Designing a minibinder for a SnoaL-like protein

How does a small protein cover a greasy surface that has charges scattered through it? That is the problem posed by our target, a SnoaL-like domain-containing protein from Bacteroidota. Its strands and neighboring loops display aromatic and aliphatic side chains beside lysines and carboxylates. Burying the nonpolar groups is generally favorable, while taking water away from the charged ones has a price.

The target sequence: MNINSKTRTVVIVILMLVSFTNQSMAQGAKMQVKTANDNRQVVDSFFSAMEEQKFEVIKEIFAENAVQLLPYAPEGFPNRLEGSEAIYKQFSGLNAYFGQMKFTREIFATEVPNFFFVKFKGDMEVKSGGNYKNDYLATFKLKNGKIIEYAEYFNPIVMAKTFGIKLN

The starting minibinder, 63 residues long: MSLRIRVYGREFQLDQAQGGRQFLEALAEFLEDMLEKHEDEASPEVIRNLRKALREIRRRLAE

Predicted starting complex, target first:
Amino acid sequence: MNINSKTRTVVIVILMLVSFTNQSMAQGAKMQVKTANDNRQVVDSFFSAMEEQKFEVIKEIFAENAVQLLPYAPEGFPNRLEGSEAIYKQFSGLNAYFGQMKFTREIFATEVPNFFFVKFKGDMEVKSGGNYKNDYLATFKLKNGKIIEYAEYFNPIVMAKTFGIKLN
Amino acid sequence: MSLRIRVYGREFQLDQAQGGRQFLEALAEFLEDMLEKHEDEASPEVIRNLRKALREIRRRLAE
């Protein structure tokens, strides 16, 4: 068994070196993914991550110092979140309220570099019963292939009616 | 551009909004559709605030 132990040790080291090399090449290829088309893919991947409940992707595609703005957030709720960790916790926390989520979306590039807006519709299963369906307009600003600002303009009339939130 | 919107008794400024005229057109369409479909489902104050925001956006698009 001692000869096999030496052989296994060499194989493990080789595999770790190959994995490390592949990871380094993947990071380099990821850095090359900073064109307008690649930024559109980052924006699309946000919605896919939400639909697939792969919330760890949020921490990968949002810059560490990214900001989320919620201009229509009701009184008593945050209308600004700072940092990818806070943004991740918000989105991953939606599992307490919603089951399956679907987002039908149209992603628009603009004349402003690295700035996109999205028209989308959400259809989210509510764990207490029924579905929450709403219309949204959102904006994404990117830098170096990561989202640095996400602003969400949900329809506040539909939202307030669905959750029994009193308006003014 | 400075645009004030009040929905839940809280005013939000869109002076940091970007995307140029294309985004402003999308936002105007979004507010117009919202008002057309849901105006009977919100308080008169909320509706007045949303209509004010829409008028301001339209005014800027006409510039």

All the structures and binding effects here are computed, and it would take experiments to confirm them.

In the starting model, the binder's first helix lays Phe23, Ala26 and Phe30 across the target's sheet, around Phe117, Leu137 and Tyr153. A pair of binder strands meets the target loop containing Tyr72, and the second helix reaches the end of the target chain. We compare each variant with the incumbent, the best design so far, and mutations are always in the binder.

1. We begin with R10M in the second strand and F30D and E41D in the first helix. Predicted affinity decreases. The binder's Phe30 lies against target Asp135, Tyr136, Leu137, Tyr153 and Asn155, whereas aspartate keeps only Leu137. Methionine gives up the arginine's hydrogen bond to the target backbone, although the salt bridge from position 41 to target Lys161 survives. The whole binder also shifts, so the blame is hard to assign.

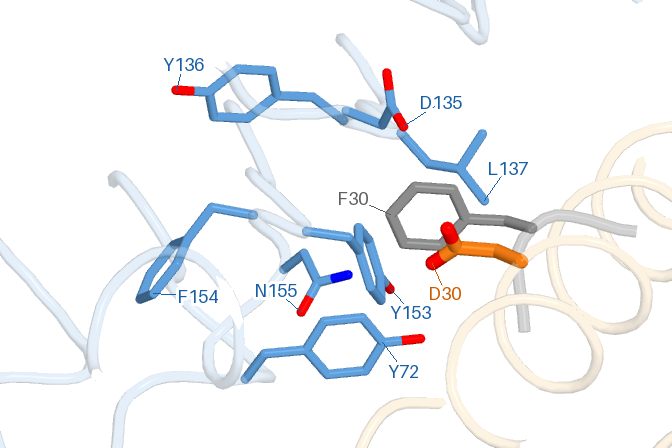
F30D near target Asp135, Leu137 and Tyr153, with the old side chain in gray, the new one in orange and target residues in blue. In every panel, a dashed line is a polar contact in that particular model; only those that persist from model to model count as bonds in the text.

2. Now take G9A in the turn between the strands, L14V in the second strand, and F30E. The ranking is about the same, and the starting design stays. The first two mutations leave their contacts much as they were. Glutamate trades the ring's packing for a salt bridge to target Lys119, which suggests that a polar residue can serve at position 30 if it finds a partner.

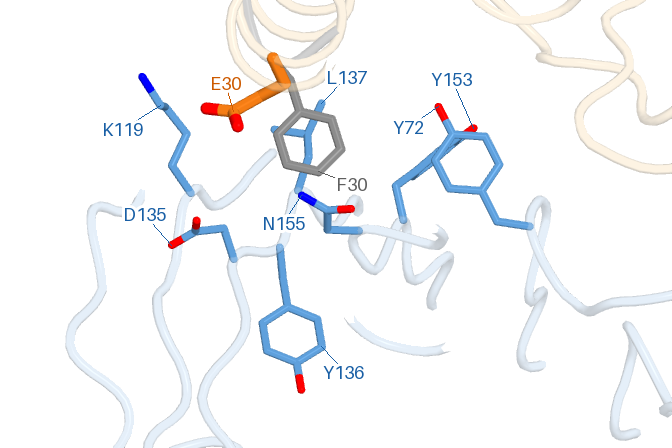
F30E with target Lys119, Asp135, Leu137 and Tyr153.

3. This variant combines V7T in the first strand with F23D and A26Q in the first helix. It ranks far lower. No reliable bound arrangement emerges, so we can reason only from the old contacts. The binder's Phe23 sits among target Phe117, Leu137, Thr139 and Tyr153, probably a costly place to bury a carboxylate, though the other two mutations also make nonpolar contact residues polar.

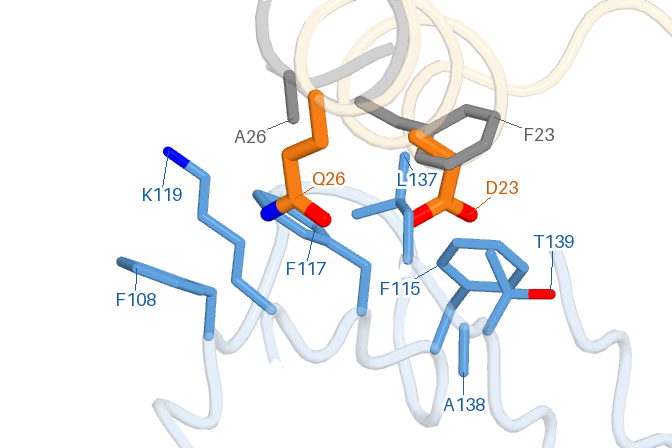
F23D and A26Q laid onto the incumbent's pose, near target Phe117, Leu137 and Thr139.

4. Next, R10Q joins A26W and H38R, both in the first helix. Predicted affinity decreases sharply, and the binder's placement becomes uncertain. Tryptophan may be too large for the space where alanine meets target Phe117 and Leu137. But the arginine's hydrogen bond to the backbone of target Phe77 and the histidine's packing against target Ile157 and Val158 are also at stake.

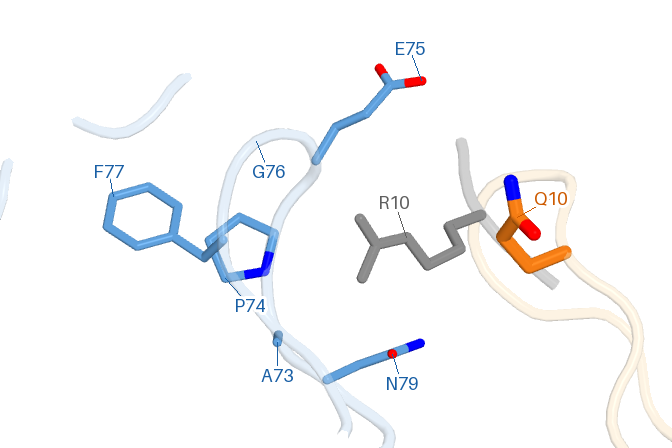
R10Q superimposed on the incumbent's pose, beside target Glu75, Phe77 and Asn79.

5. What about Q18M and Q22Y in the first helix, with V46L in the second? The variant is inferior by the score. All three positions keep their neighbors, but methionine merely rests against target Lys141, where glutamine makes a hydrogen bond. Elsewhere, binder Leu14 loses touch with target Tyr153 while Leu27 gains it. Greasier side chains alone do not seem to be enough.

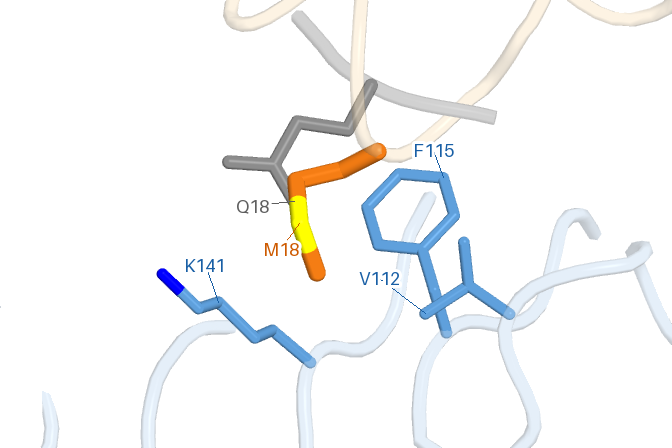
Q18M with target Val112, Phe115 and Lys141.

6. G19K, Q22L and L27P all fall in the first helix. Together they are expected to reduce affinity greatly, and the model settles on no clear complex. Proline replaces a leucine that touches target Leu137 and, lacking a backbone amide hydrogen, may disrupt the helix. Lysine could also crowd the spot where glycine grazes target Thr110 and Phe115.

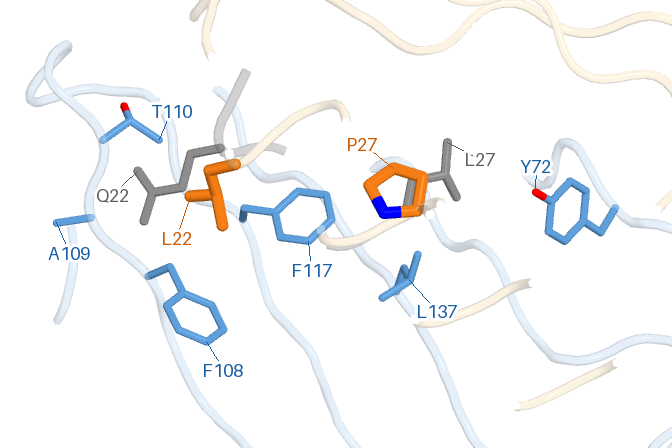
Q22L and L27P with target Tyr72, Phe117 and Leu137.

7. Here we have D15P alone, in the second strand. Predicted affinity is essentially unchanged, so the incumbent remains. The aspartate has no consistent partner on the target, and proline only brushes target Thr139 and Tyr153. Hydrogen bonds from binder Tyr8 and Arg10 to the target backbone disappear at no apparent net cost.

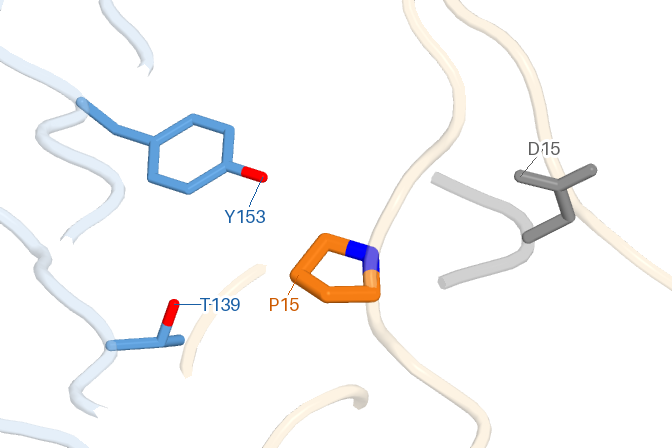
D15P near target Thr139 and Tyr153, with the old binder laid onto the new pose.

8. L50E puts a charge into the second helix. The variant ranks higher and becomes the incumbent. Leucine makes only glancing contact with target Ile157, and glutamate is similarly marginal against target Tyr72 and Pro156, while binder Tyr8 loses its hydrogen bond to the target backbone. These contacts do not explain the gain.

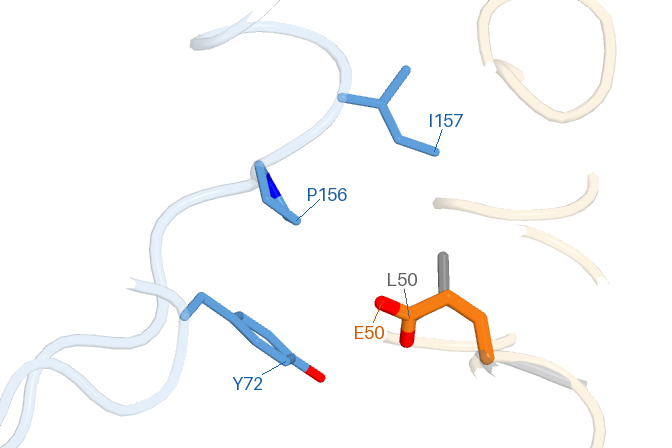
L50E with target Tyr72, Pro156 and Ile157.

9. On that background come V7I, D15P and F30Q. Predicted affinity increases, and all three are carried forward. Glutamine covers less of the sheet than phenylalanine, but it keeps target Leu137 and forms hydrogen bonds to target Tyr72 and the backbone of Tyr153. Isoleucine extends the packing from target Tyr72 to Pro71, and proline now rests on target Phe115. An amide can both donate and accept hydrogen bonds without burying a charge, which may suit position 30, but the credit belongs to the combination.

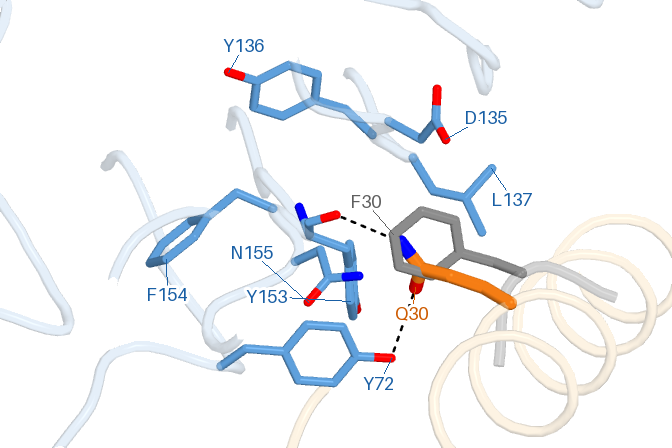
F30Q with target Tyr72, Leu137 and Tyr153.

10. Consider F12W in the second strand, A17S in the following loop, and A26L. This set is superior by the score and gives us a new incumbent. Tryptophan retains target Leu69 and Pro71 and adds Asn79. Where alanine touches only target Leu137, leucine also reaches Phe117 and Lys119, while serine stays at the margin. Fuller packing is a plausible explanation, although neither enlargement is tested alone.

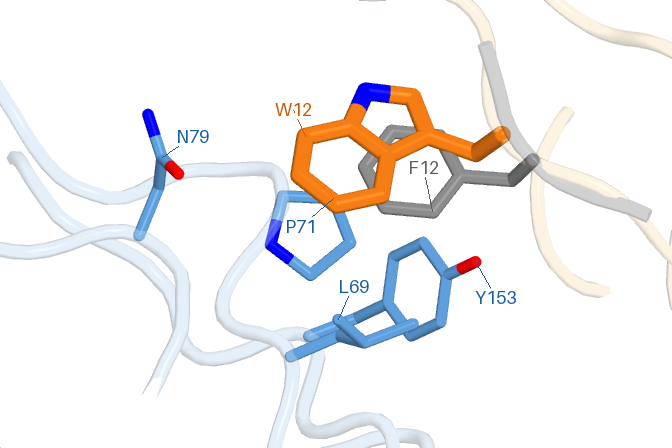
F12W with target Leu69, Pro71 and Asn79.

11. F23M exchanges a ring in the first helix for a flexible chain. Predicted affinity decreases steeply. In the incumbent, phenylalanine contacts target Phe117, Leu137, Ala138, Thr139 and Tyr153; with methionine, the binder cannot be placed reliably. Both residues are nonpolar, so this single mutation suggests that the ring's shape and rigidity matter too.

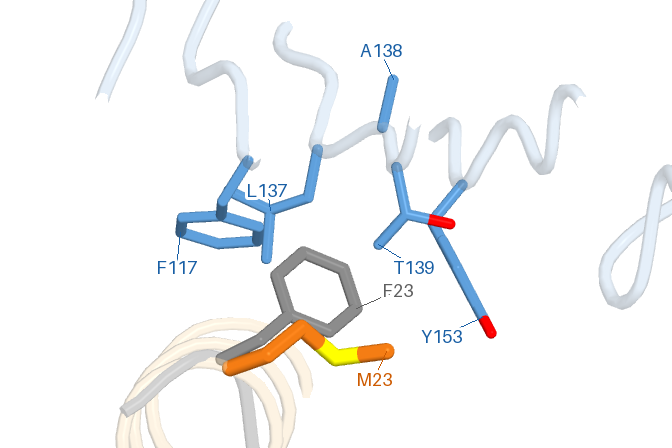
F23M among target Phe117, Leu137, Ala138, Thr139 and Tyr153.

12. L31I, further along that helix, swaps one isomer for another. It ranks far lower. Leucine leans on target Tyr72, and the isoleucine variant yields no trustworthy complex to compare. Branching next to the backbone might strain the helix or crowd its neighbors, but the old contact alone does not account for so large an effect.

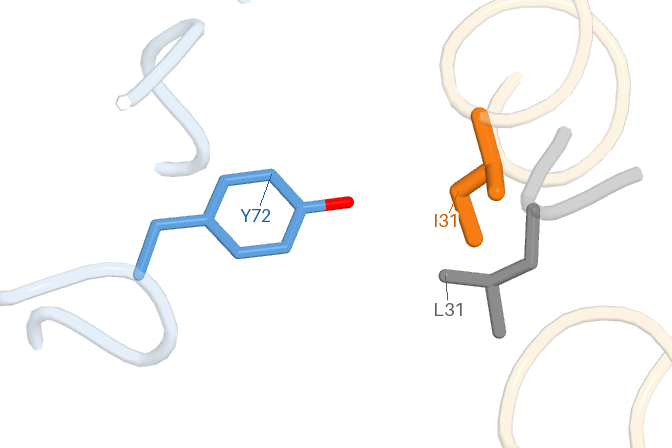
L31I beside target Tyr72.

13. Now Q18E and F23S are combined with E45K in the second helix. The result is far inferior by the score, with the binding geometry unresolved. Lysine could in principle relieve the repulsion between binder Glu45 and target Glu75, and the hydrogen bond from position 18 to target Glu111 involves backbone. Serine's inability to fill the ring's place on the sheet is the likeliest culprit, though it is not isolated here.

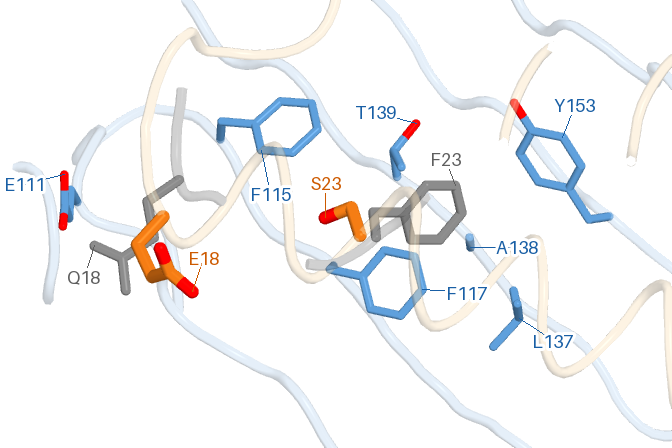
F23S and Q18E with target Glu111, Phe117, Leu137 and Tyr153.

14. F23N on its own is expected to reduce affinity severely. A small polar amide replaces the ring lying among target Phe117, Leu137 and Tyr153, and no dependable interface is modelled. Asparagine probably covers too little of this patch and is costly to remove from water.

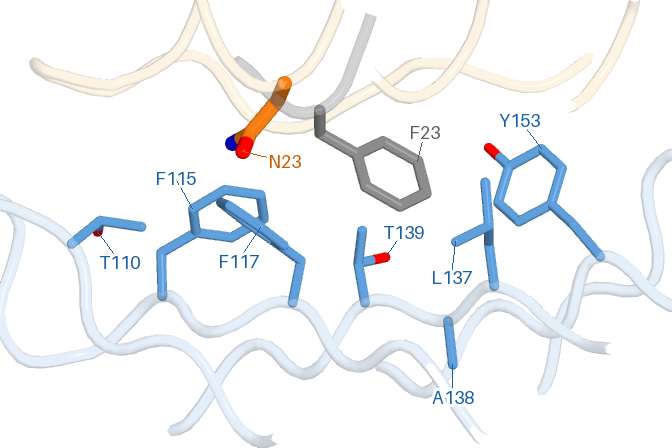
F23N laid onto the incumbent's pose, among target Phe117, Leu137, Thr139 and Tyr153.

15. This variant carries L31G in the first helix, with V46H and E50V in the second. Predicted affinity holds about level, and the incumbent stays. Binder positions 30 and 31 both lose contact with target Tyr72, histidine settles against target Leu167, and position 50 goes from slight contact to nothing steady. Gains may offset losses. Still, glycine is tolerated in this company, which hints that isoleucine's problem at position 31 is its shape more than a missing leucine contact.

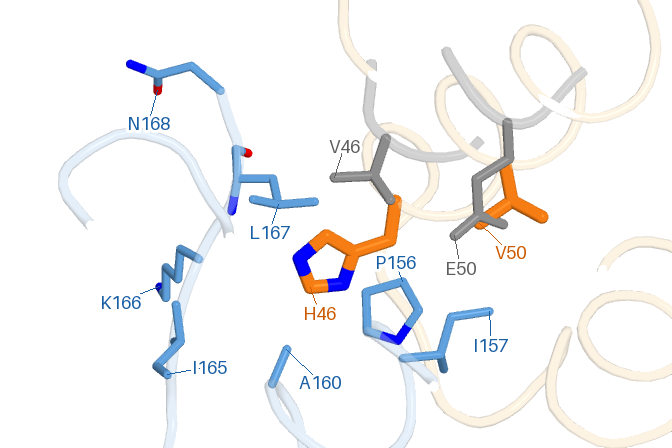
V46H and E50V with target Pro156, Ile157, Leu167 and Asn168.

16. We turn to I7T in the first strand, Y8Q in the adjoining turn, and F23I. The variant ranks far lower and has no well-defined docking position. The first two mutations put polar groups where the binder covers target Pro71 and Tyr72. The third offers the sheet a branched chain in place of a flat ring, so either region could contribute.

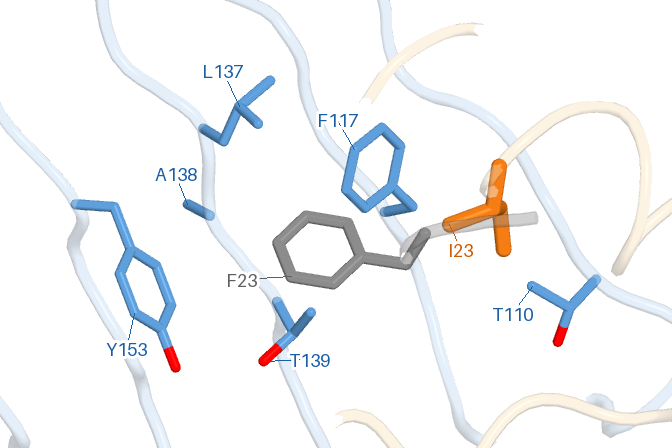
F23I with target Phe117, Leu137, Thr139 and Tyr153.

17. With L26K, in the first helix, predicted affinity decreases greatly. Leucine spans target Phe117, Lys119 and Leu137, while the lysine variant gives no convincing complex. A positive charge here would probably be partly buried and close to the target's own lysine. Together with the glutamine and tryptophan variants, this points toward a nonpolar residue of moderate size.

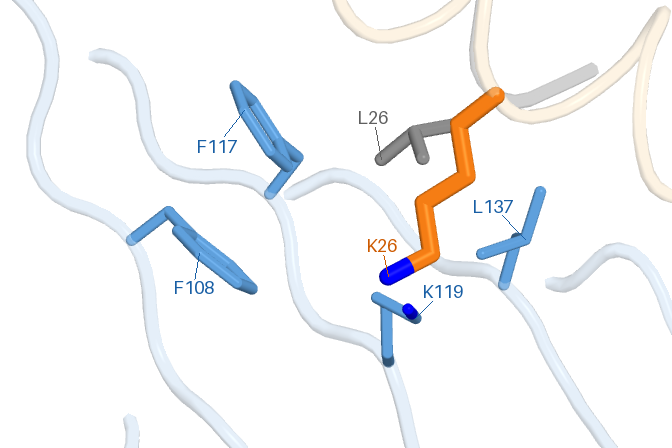
L26K superimposed on the incumbent's pose, near target Phe117, Lys119 and Leu137.

18. F23Y adds a hydroxyl to the ring. It is far inferior by the score, and the bound orientation is again uncertain. Phenylalanine's niche, lined by target Phe117, Leu137, Ala138, Thr139 and Tyr153, may offer that hydroxyl neither room nor a well-placed partner. Being aromatic is apparently not sufficient.

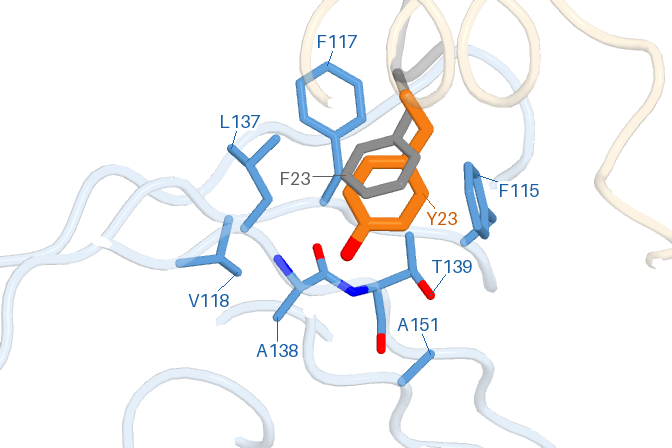
F23Y with target Phe117, Leu137, Ala138, Thr139 and Ala151.

The best design overall is variant 10, which carries V7I, F12W, D15P, A17S, A26L, F30Q and L50E. It ranks far higher than the start, and its interface is predicted with confidence.

Its sequence: MSLRIRIYGREWQLPQSQGGRQFLELLAEQLEDMLEKHEDEASPEVIRNERKALREIRRRLAE

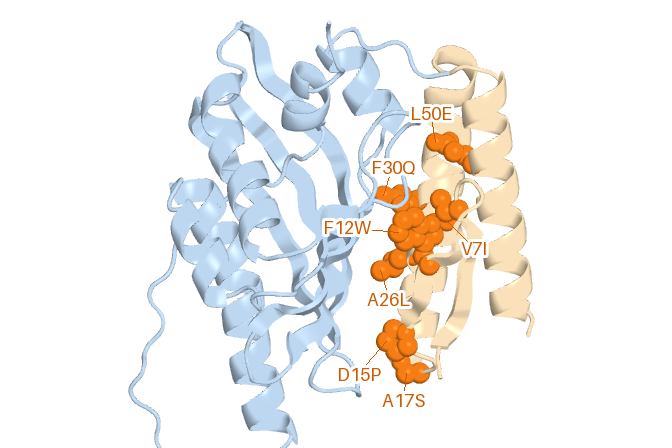
The final complex, with the target in pale blue, the binder in pale orange and side chains that differ from the start as orange spheres.

So what does this target want? The predictions favor a helix with closely fitted nonpolar side chains over target Phe117, Leu137 and Tyr153. The clearest preference is for phenylalanine at binder position 23, since every variant replacing it ranks far lower. Leucines at 26 and 27 extend that patch. Position 30 can be polar, and the favored design has a glutamine there, hydrogen bonded to target Tyr72 and the Tyr153 backbone.

Around this center, the predictions favor binder Ile7 and Trp12 over target Pro71 and its neighbors, and binder Pro15 against target Phe115, each as part of a combination. Binder Met34 and His38 cover the target from Asn155 to Val158, and binder Glu41 pairs with target Lys161. Glutamate is preferred to leucine at binder position 50, for reasons the contacts leave open. The things to avoid, by these predictions, are even close substitutes for Phe23, lysine at 26 and isoleucine at 31, and, less certainly, a very bulky residue at 26 or proline within the first helix.